# Substitutions in a nanobody designed against a bacterial RidA family protein

Target, a bacterial RidA family protein: MERTYLEPEGLAAPPEPYAHAIRCGDTVYIAGQVAFDEHNNVVGIGDPRKQAERVWHNIRLAVEAAGGKLADVIKITVFLADIRHAPDEIAVRQQLFEPGRCPICTQVQVANLGLPELLMEVDAIAVLK

Starting binder, a 121-residue nanobody: QVQLQESGGGLEQPGGSLRLSCATSGVIFELTGMGWYRQAPGKQRELVATFISEDFNNYADFVEGRFTISRDNAKNTVYLQMNGLRPEDTAVYYCHAIVRDDDGWIFDHYWGQGTQVTVSS

Backbone model:
């Protein structure tokens, strides 16, 4: 199965050696997205709601680069710097998926994320129609 | 107590425009998930649009760029600008709010009473 390495419009080049997204057939694997703007600056410092909004915006950019839609995301893993930020990620996610069409989800607190200003990171898998 | 008051519905011609408004009270507006749903007779209620942030909103596929959701935090009001109206847009339009419960981990859903939009065929 051929692999397509994607460089989503609106996401800066990865600051480390990874790809934002890889498409294999109809399956898209999306690297963990954080609250980076298009220049890899952290937005929403100290603000878990704004970080959740940016994270999901970046996931949309990644899945759209593969020819999909946000609704094609079927699985996510949510990594939180503090479990008490979970409601902010859930609040944004609830506005993006229809009831009964939500992705499967694991949500956990971790000791650290890649930068101290990051409050959350979400990876995702999409299956295109 | 959460209150949602919709306005702006009415009768329009195909290709016409309407602006729906939903004034809210009893919430921390910036933390409240706001959106619009619609329900035509004999059909299930379906999502039209949700407001996430100024640069990031969600729209149903049938909107096809014709509707725009927006938010005025100073007025605690969310809007739906409806352009290019079609007869299939005929429905009751409901304002929807998602509010965190007192426990902080449960979300309550609130609905307005609805405003009728009718587009002549």
């Amino acid at each position: 199965m051929e692999r397509t390495y994607l460089e989503p419009e609106g996401l800066a080049a990865p600051p480390e050696p990874y790809a934002h997204a890889i498409r294999c057939g109809d399956t898209v694997y999306i690297a963990g997205q954080v609250a980076f703007d298009e220049h890899n600056n952290v937005v929403g410092i100290g603000d878990p709601r704004k970080q959740a909004e940016r994270v999901w915006h970046n996931i949309r950019l990644a899945v759209e680069a593969a020819g999909g839609k946000l609704a094609d995301v079927i699985k996510i893993t949510v990594f939180l710097a503090d479990i008490r930020h979970a409601p902010d990620e859930i609040a944004v996610r609830q506005q993006l998926f229809e009831p009964g069409r939500c992705p499967i989800c694991t949500q956990v607190q971790v000791a650290n994320l890649g930068l101290p200003e990051l409050l959350m990171e979400v990876d995702a898998i999409a299956v295109l129609k | 107590q959460v209150q949602l008051q919709e306005s702006g519905g009415g009768l329009e011609q195909p290709g016409g425009s309407l602006r729906l408004s939903c004034a809210t009270s009893g919430v921390i507006f910036e933390l409240t998930g706001m959106g619009w749903y619609r329900q035509a007779p004999g059909k299930q209620r379906e999502l039209v649009a949700t407001f996430i942030s100024e640069d990031f909103n969600n729209y149903a596929d049938f909107v096809e760029g014709r509707f725009t959701i927006s938010r005025d935090n100073a007025k605690n009001t969310v809007y739906l600008q409806m352009n290019g109206l079609r007869p299939e847009d005929t429905a009751v339009y409901y304002c929807h709010a998602i509010v965190r419960d007192d426990d902080g981990w449960i979300f309550d859903h609130y609905w307005g009473q609805g405003t009728q939009v009718t587009v002549s065929s």

The site is largely helical, spanning target residues R49 to R60, K69 and L70, and I83 to P99. In the starting model, the binder's CDR1 lay against target R49 and Q95, CDR2 reached W56, R60, Q95 and L96, and CDR3 covered the stretch from I83 to Q94. Numbering is sequential along each chain and follows no antibody scheme.

All structures and binding effects were computed, not measured, and may be mistaken. Each variant was built on and compared with the current lead, the best design up to that point.

## M34Q

The binder with M34Q in CDR1 was predicted to outbind the starting design. M34 had formed a backbone hydrogen bond with target Q95, which the glutamine only grazed. Binder L31, F51 and N58 also gave up hydrogen bonds, but E30 gained a salt bridge with target R49, and T32 gained contact with A91 and a backbone hydrogen bond to Q95. The benefit probably came from this resettling of CDR1. M34Q was carried forward.

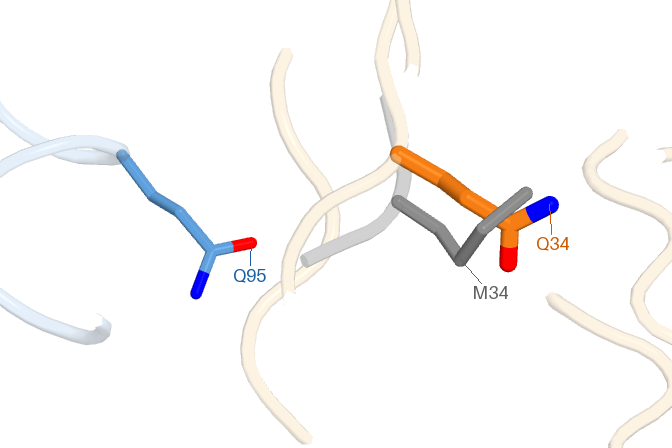
M34Q near target Q95, with the old side chain in gray, the new one in orange and the target in blue. Dashes in these pictures mark polar contacts in a single prediction; the text follows the consensus of the predictions, so the two can differ.

## F107K

With F107K in CDR3, the modelled grip on the target was weaker. The phenylalanine had rested against target P87, I90, A91 and Q94, whereas lysine found no lasting partner. New hydrogen bonds formed elsewhere, but the recently gained contacts of binder E30 and T32 disappeared. A flexible, charged chain appeared ill suited to this mostly nonpolar patch.

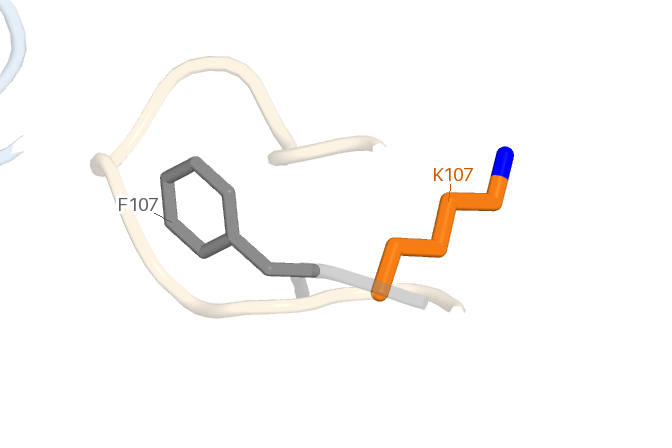
F107K, with the old binder superimposed on the new pose.

## F51P and D102R

Together, F51P in CDR2 and D102R in CDR3 were a predicted gain for binding. Position 51 only brushed target Q95 and position 102 had no persistent contact, before or after. Elsewhere, binder L47 gained a backbone hydrogen bond to target E98 and binder F56 reached L70, while I52 left E53. The effect seemed indirect and could not be assigned to either substitution. Both entered the current lead.

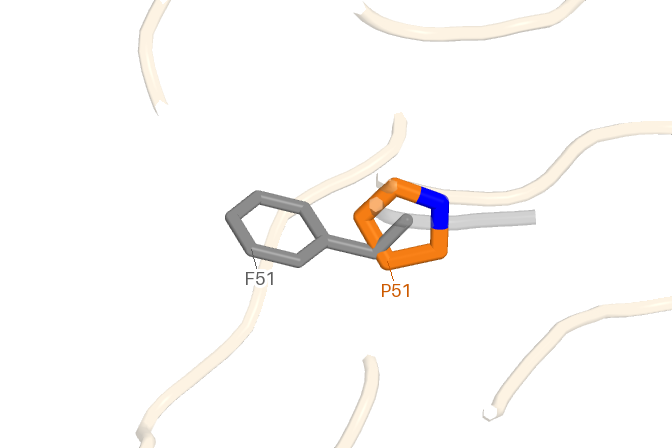
The F51P substitution in the binder.

## N58E and H109V

The binder with N58E in CDR2 and H109V in CDR3 was predicted to fall far short of the current lead. N58 had lain against target L96 and hydrogen-bonded to its backbone, while H109 had only skimmed Q94. The variant could not be placed reliably on the target. Glutamate cannot donate a hydrogen bond as asparagine does, which is a possible cause, but the substitutions were not tested separately.

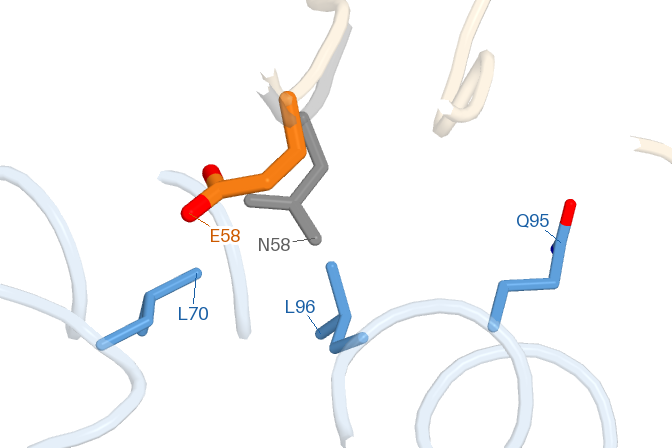
N58E with target L70, Q95 and L96.

## P51Q

With P51Q, the binder was expected to hold the target less well. Both side chains made only marginal contact with target Q95. However, binder F56 lost target L70 and I52 returned to E53, reversing part of the earlier shift. This suggested that proline, which restricts the backbone, helped to position CDR2.

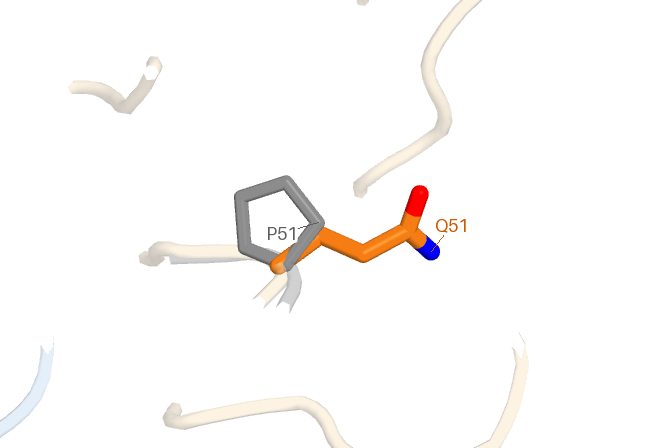
The P51Q substitution in the binder.

## G33E

G33E in CDR1 was a large predicted loss for binding. Glycine had scarcely met target Q95, whereas glutamate pressed against it, with no other contact changes. The added contact may have meant crowding, or a charge held where water could not easily reach it.

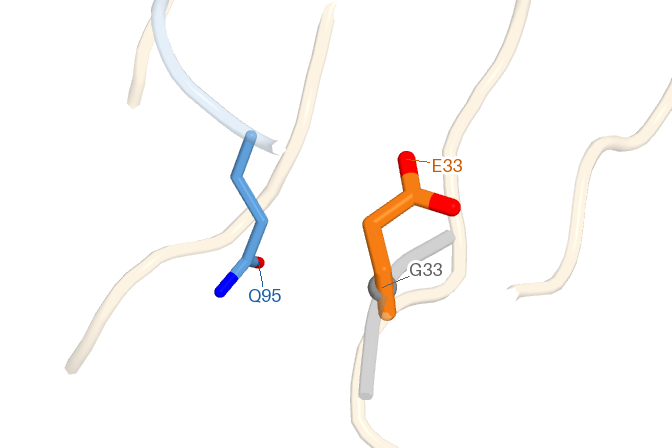
G33E beside target Q95.

## G104D

The binder with G104D in CDR3 was predicted to match the current lead. Glycine and aspartate both lay at the fringe of target P87. The new charge presumably remained in solvent, and the substitution was not retained.

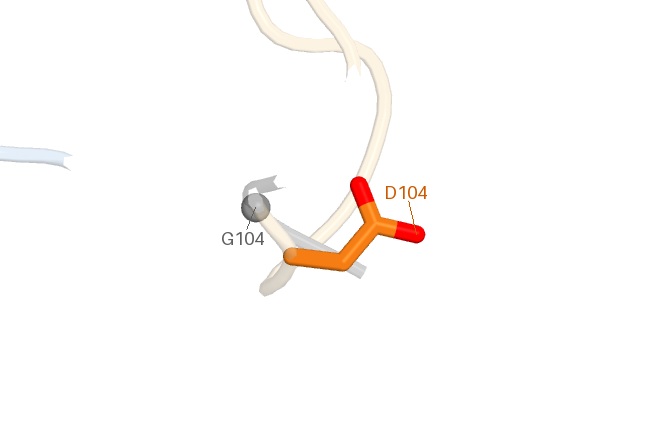
The G104D substitution in the binder.

## F107M

With F107M, the computed grip was much weaker. Methionine preserved the contacts with target P87, I90 and A91 but no longer reached Q94. Nonpolar character alone was apparently insufficient, perhaps because a flexible chain covers this helix less well than a flat ring.

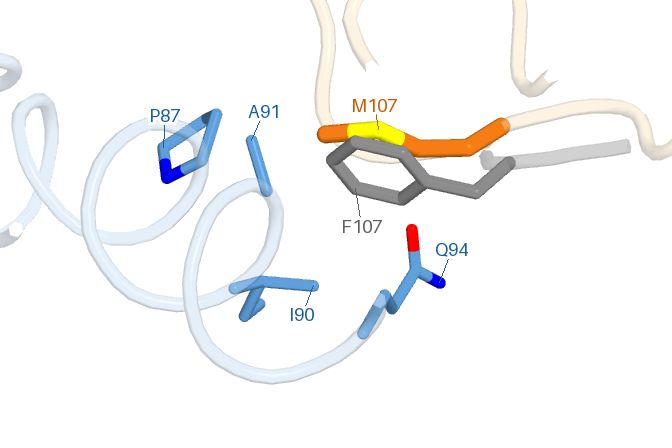
F107M with target P87, I90, A91 and Q94.

## F107W

F107W counted as a loss for predicted binding. Tryptophan retained target P87, I90 and Q94 but lost A91. It cost less than methionine had, consistent with a preference for an aromatic side chain, although the larger ring seemed to fit less closely than phenylalanine.

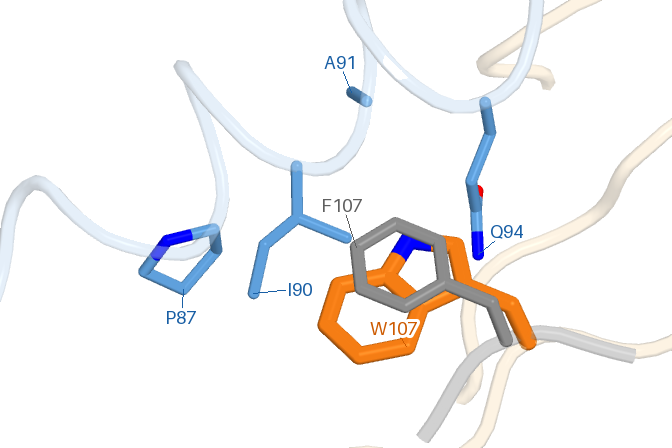
F107W with target P87, I90, A91 and Q94.

## N57Y

The binder with N57Y in CDR2 underperformed the current lead in the prediction. The backbone hydrogen bond to target R60 survived, while framework residue D61 lost its close packing with target K69. The bulky ring added no contact and may have disturbed this edge of the interface.

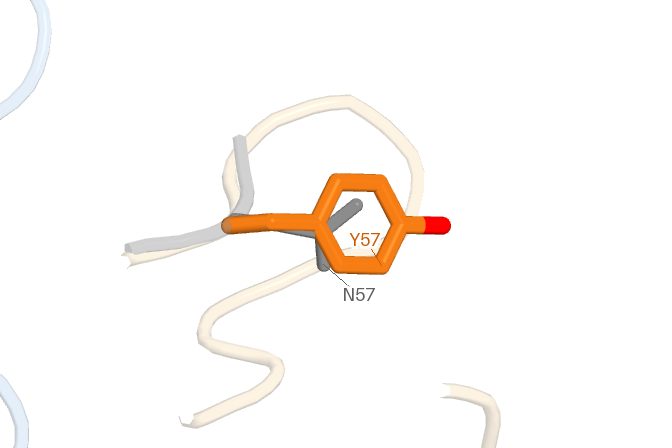
The N57Y substitution in the binder.

## F107R

With F107R, the binder was predicted to grip the target far less well. Arginine touched target P87 and I90 and formed hydrogen bonds to Q94 and the P87 backbone. Contact with A91 was lost, as was the bond between binder L47 and target E98. The new polar bonds apparently did not make up for the missing ring and the likely cost of shielding a charge from water.

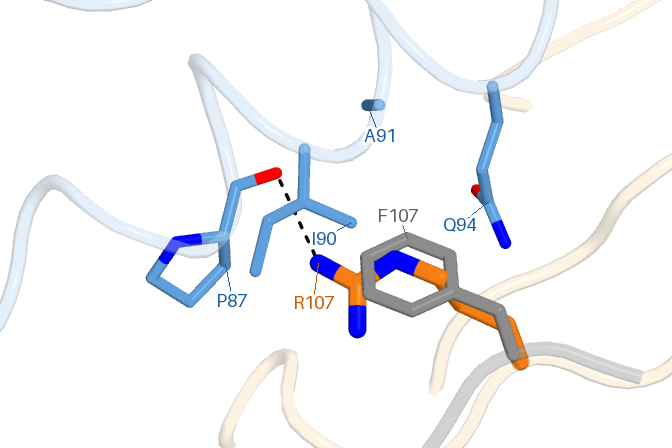
F107R with target P87, I90, A91 and Q94.

## R100Y

R100Y in CDR3 made little difference to predicted binding. The arginine had lain against target P87, close to the like charge of target R49. Tyrosine kept the P87 contact and removed that pairing, so the repulsion was probably minor or offset by other effects. The current lead kept R100.

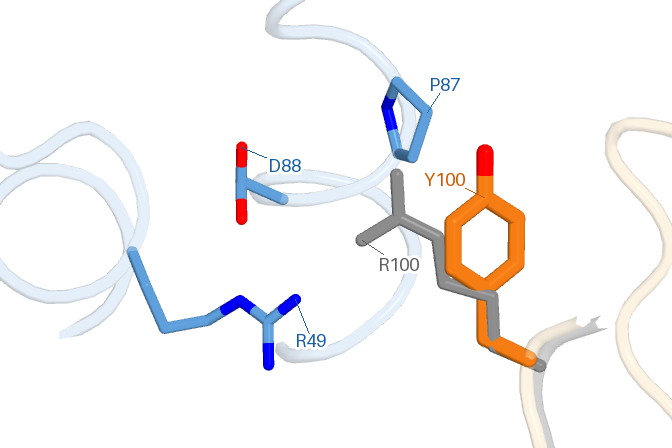
R100Y with target R49, P87 and D88.

## F56T and F107V

The binder with F56T in CDR2 and F107V in CDR3 was predicted to bind far more weakly than the current lead. Binder F56 had nestled among target W56, H57, R60, L70 and L96, while F107 had covered P87, I90, A91 and Q94. With both rings replaced by short, branched side chains, no dependable binding mode emerged. Lost packing was the likely cause, though the share of each substitution was unknown.

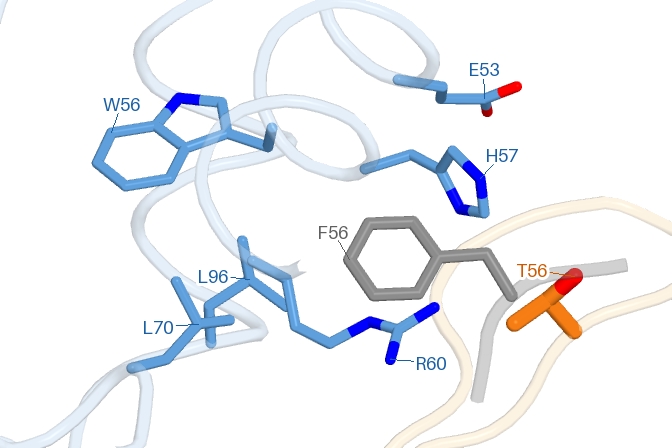
F56T with target E53, W56, H57, R60, L70 and L96.

## R100E and F107Y

With R100E and F107Y, the modelled grip was much poorer. Binder E100 left target P87 and formed a salt bridge with R49 in place of the like-charge pairing. Y107 kept all the contacts of phenylalanine and added a hydrogen bond to the P87 backbone, while binder T32 lost target A91. These largely favorable-looking changes did not explain the result, and neither substitution could be singled out.

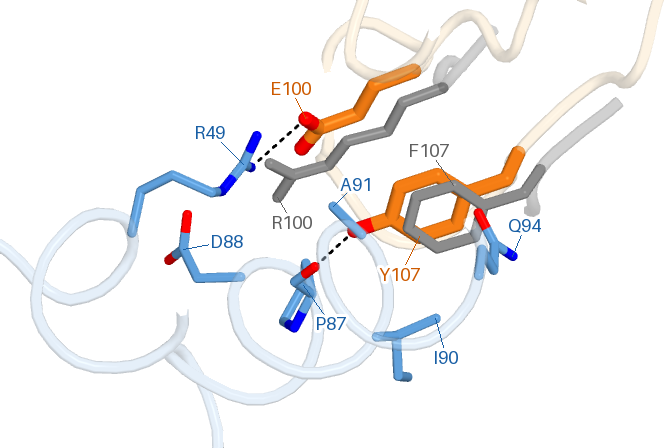
R100E and F107Y with target R49, P87, D88, I90, A91 and Q94.

## F107L

F107L was a large loss for computed binding. Leucine contacted target I90 and A91 but missed P87 and Q94 at either end of the patch. As with methionine, an aliphatic side chain seemed unable to reproduce the breadth of the ring.

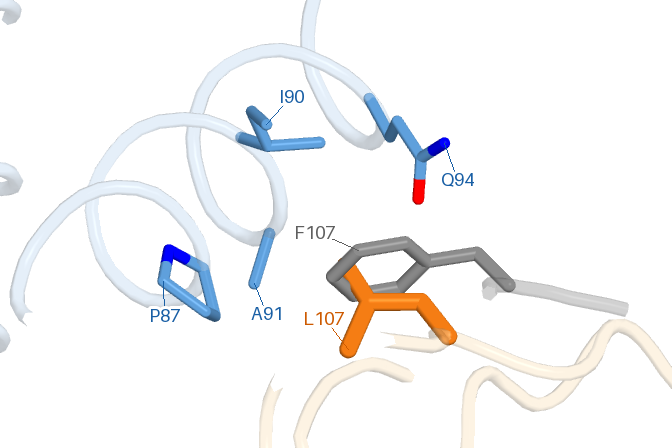
F107L with target P87, I90, A91 and Q94.

## I106T

The binder with I106T in CDR3 was predicted to outbind the current lead. Neither isoleucine nor threonine made sustained contact with the target, but the neighboring binder W105 gained contact with target R84. A smaller, more polar residue may have let the loop settle more favorably against the helix. I106T was carried forward.

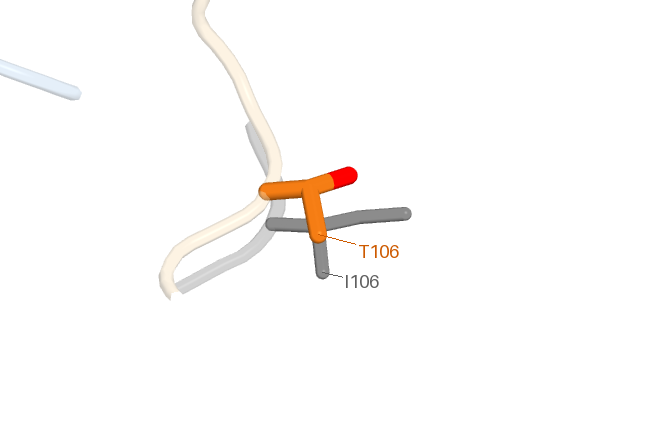
The I106T substitution in the binder.

## P51V

With P51V, the predicted hold on the target weakened. Valine, like proline, hardly engaged target Q95, and binder F56 again lost target L70. Polar glutamine and nonpolar valine thus had a similar effect, supporting the inference that proline acted through backbone shape.

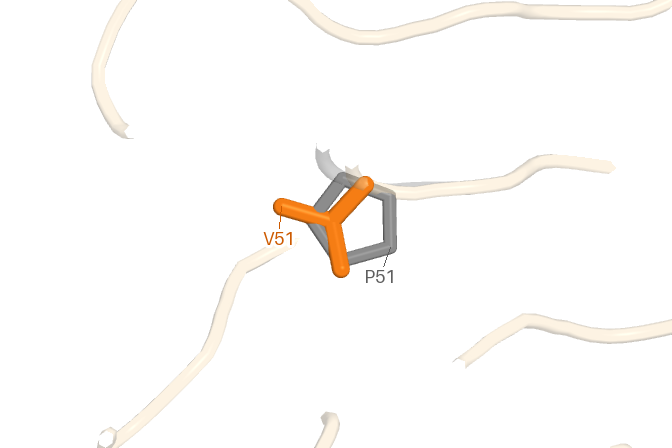
The P51V substitution in the binder.

## G33A and F107N

G33A with F107N was a predicted loss for binding. Alanine met target Q95 more fully than glycine had. Asparagine touched P87 and hydrogen-bonded to its backbone but left I90, A91 and Q94. Binder T32 moved from target A91 and Q95 to a backbone hydrogen bond with R49, Q34 and P51 gained backbone bonds to Q95, and E30 lost its salt bridge. Either substitution could have contributed, and neither was retained.

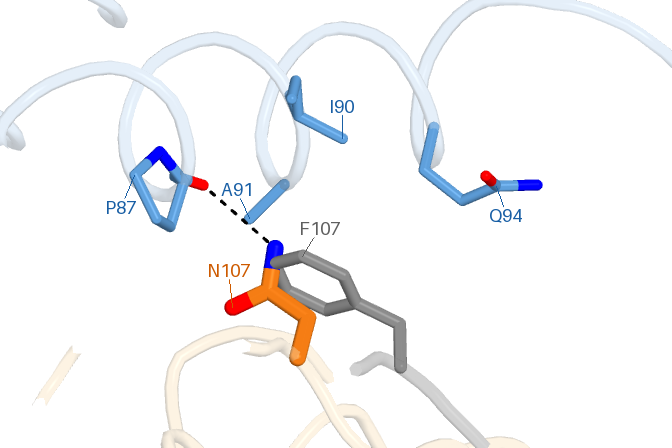
F107N with target P87, I90, A91 and Q94.

## Final design

The best design carried M34Q, F51P, D102R and I106T. It was predicted to bind far better than the starting nanobody, with a confidently modelled interface.

Final binder: QVQLQESGGGLEQPGGSLRLSCATSGVIFELTGQGWYRQAPGKQRELVATPISEDFNNYADFVEGRFTISRDNAKNTVYLQMNGLRPEDTAVYYCHAIVRDRDGWTFDHYWGQGTQVTVSS

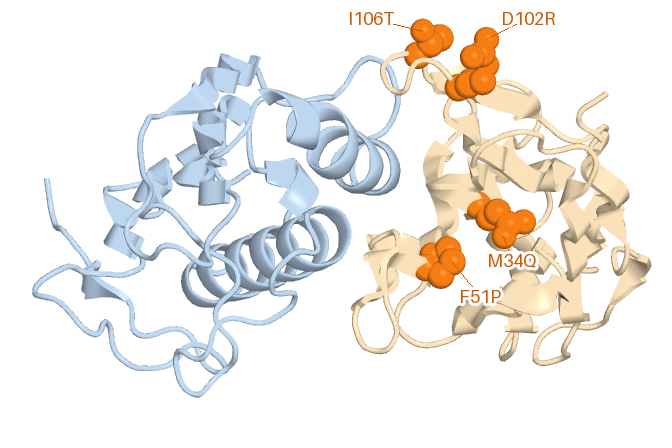
The final complex, with the target in pale blue, the binder in pale orange and the side chains that differ from the start as orange spheres.

## What the target wants from a binder

The predictions favor an interface built around aromatic side chains. Binder F107 covers target P87, I90, A91 and Q94, and every lone replacement lowered predicted binding, whether charged, aliphatic or a larger ring. Binder W105 extends this coverage to R84 and A86. Binder F56 occupies the patch formed by target W56, H57, R60, L70 and L96, although it was only replaced as part of a pair and W105 was never varied.

Polar contacts surround these rings in the final model. Binder E30, D61 and R100 form salt bridges with target R49, K69 and D88, respectively. Binder T32 and T50 hydrogen-bond with target Q95, N58 with L96, N57 with R60 and L47 with E98. Most of these were not tested individually.

The predicted gains came from residues with little direct contact, which probably shaped the loops. The models favor glutamine at binder position 34, proline at 51 (introduced alongside R102) and threonine at 106, and they tolerate tyrosine at 100 and aspartate at 104. They argue against glutamate in place of G33, tyrosine at 57, and trading the fit of F107 for extra hydrogen bonds.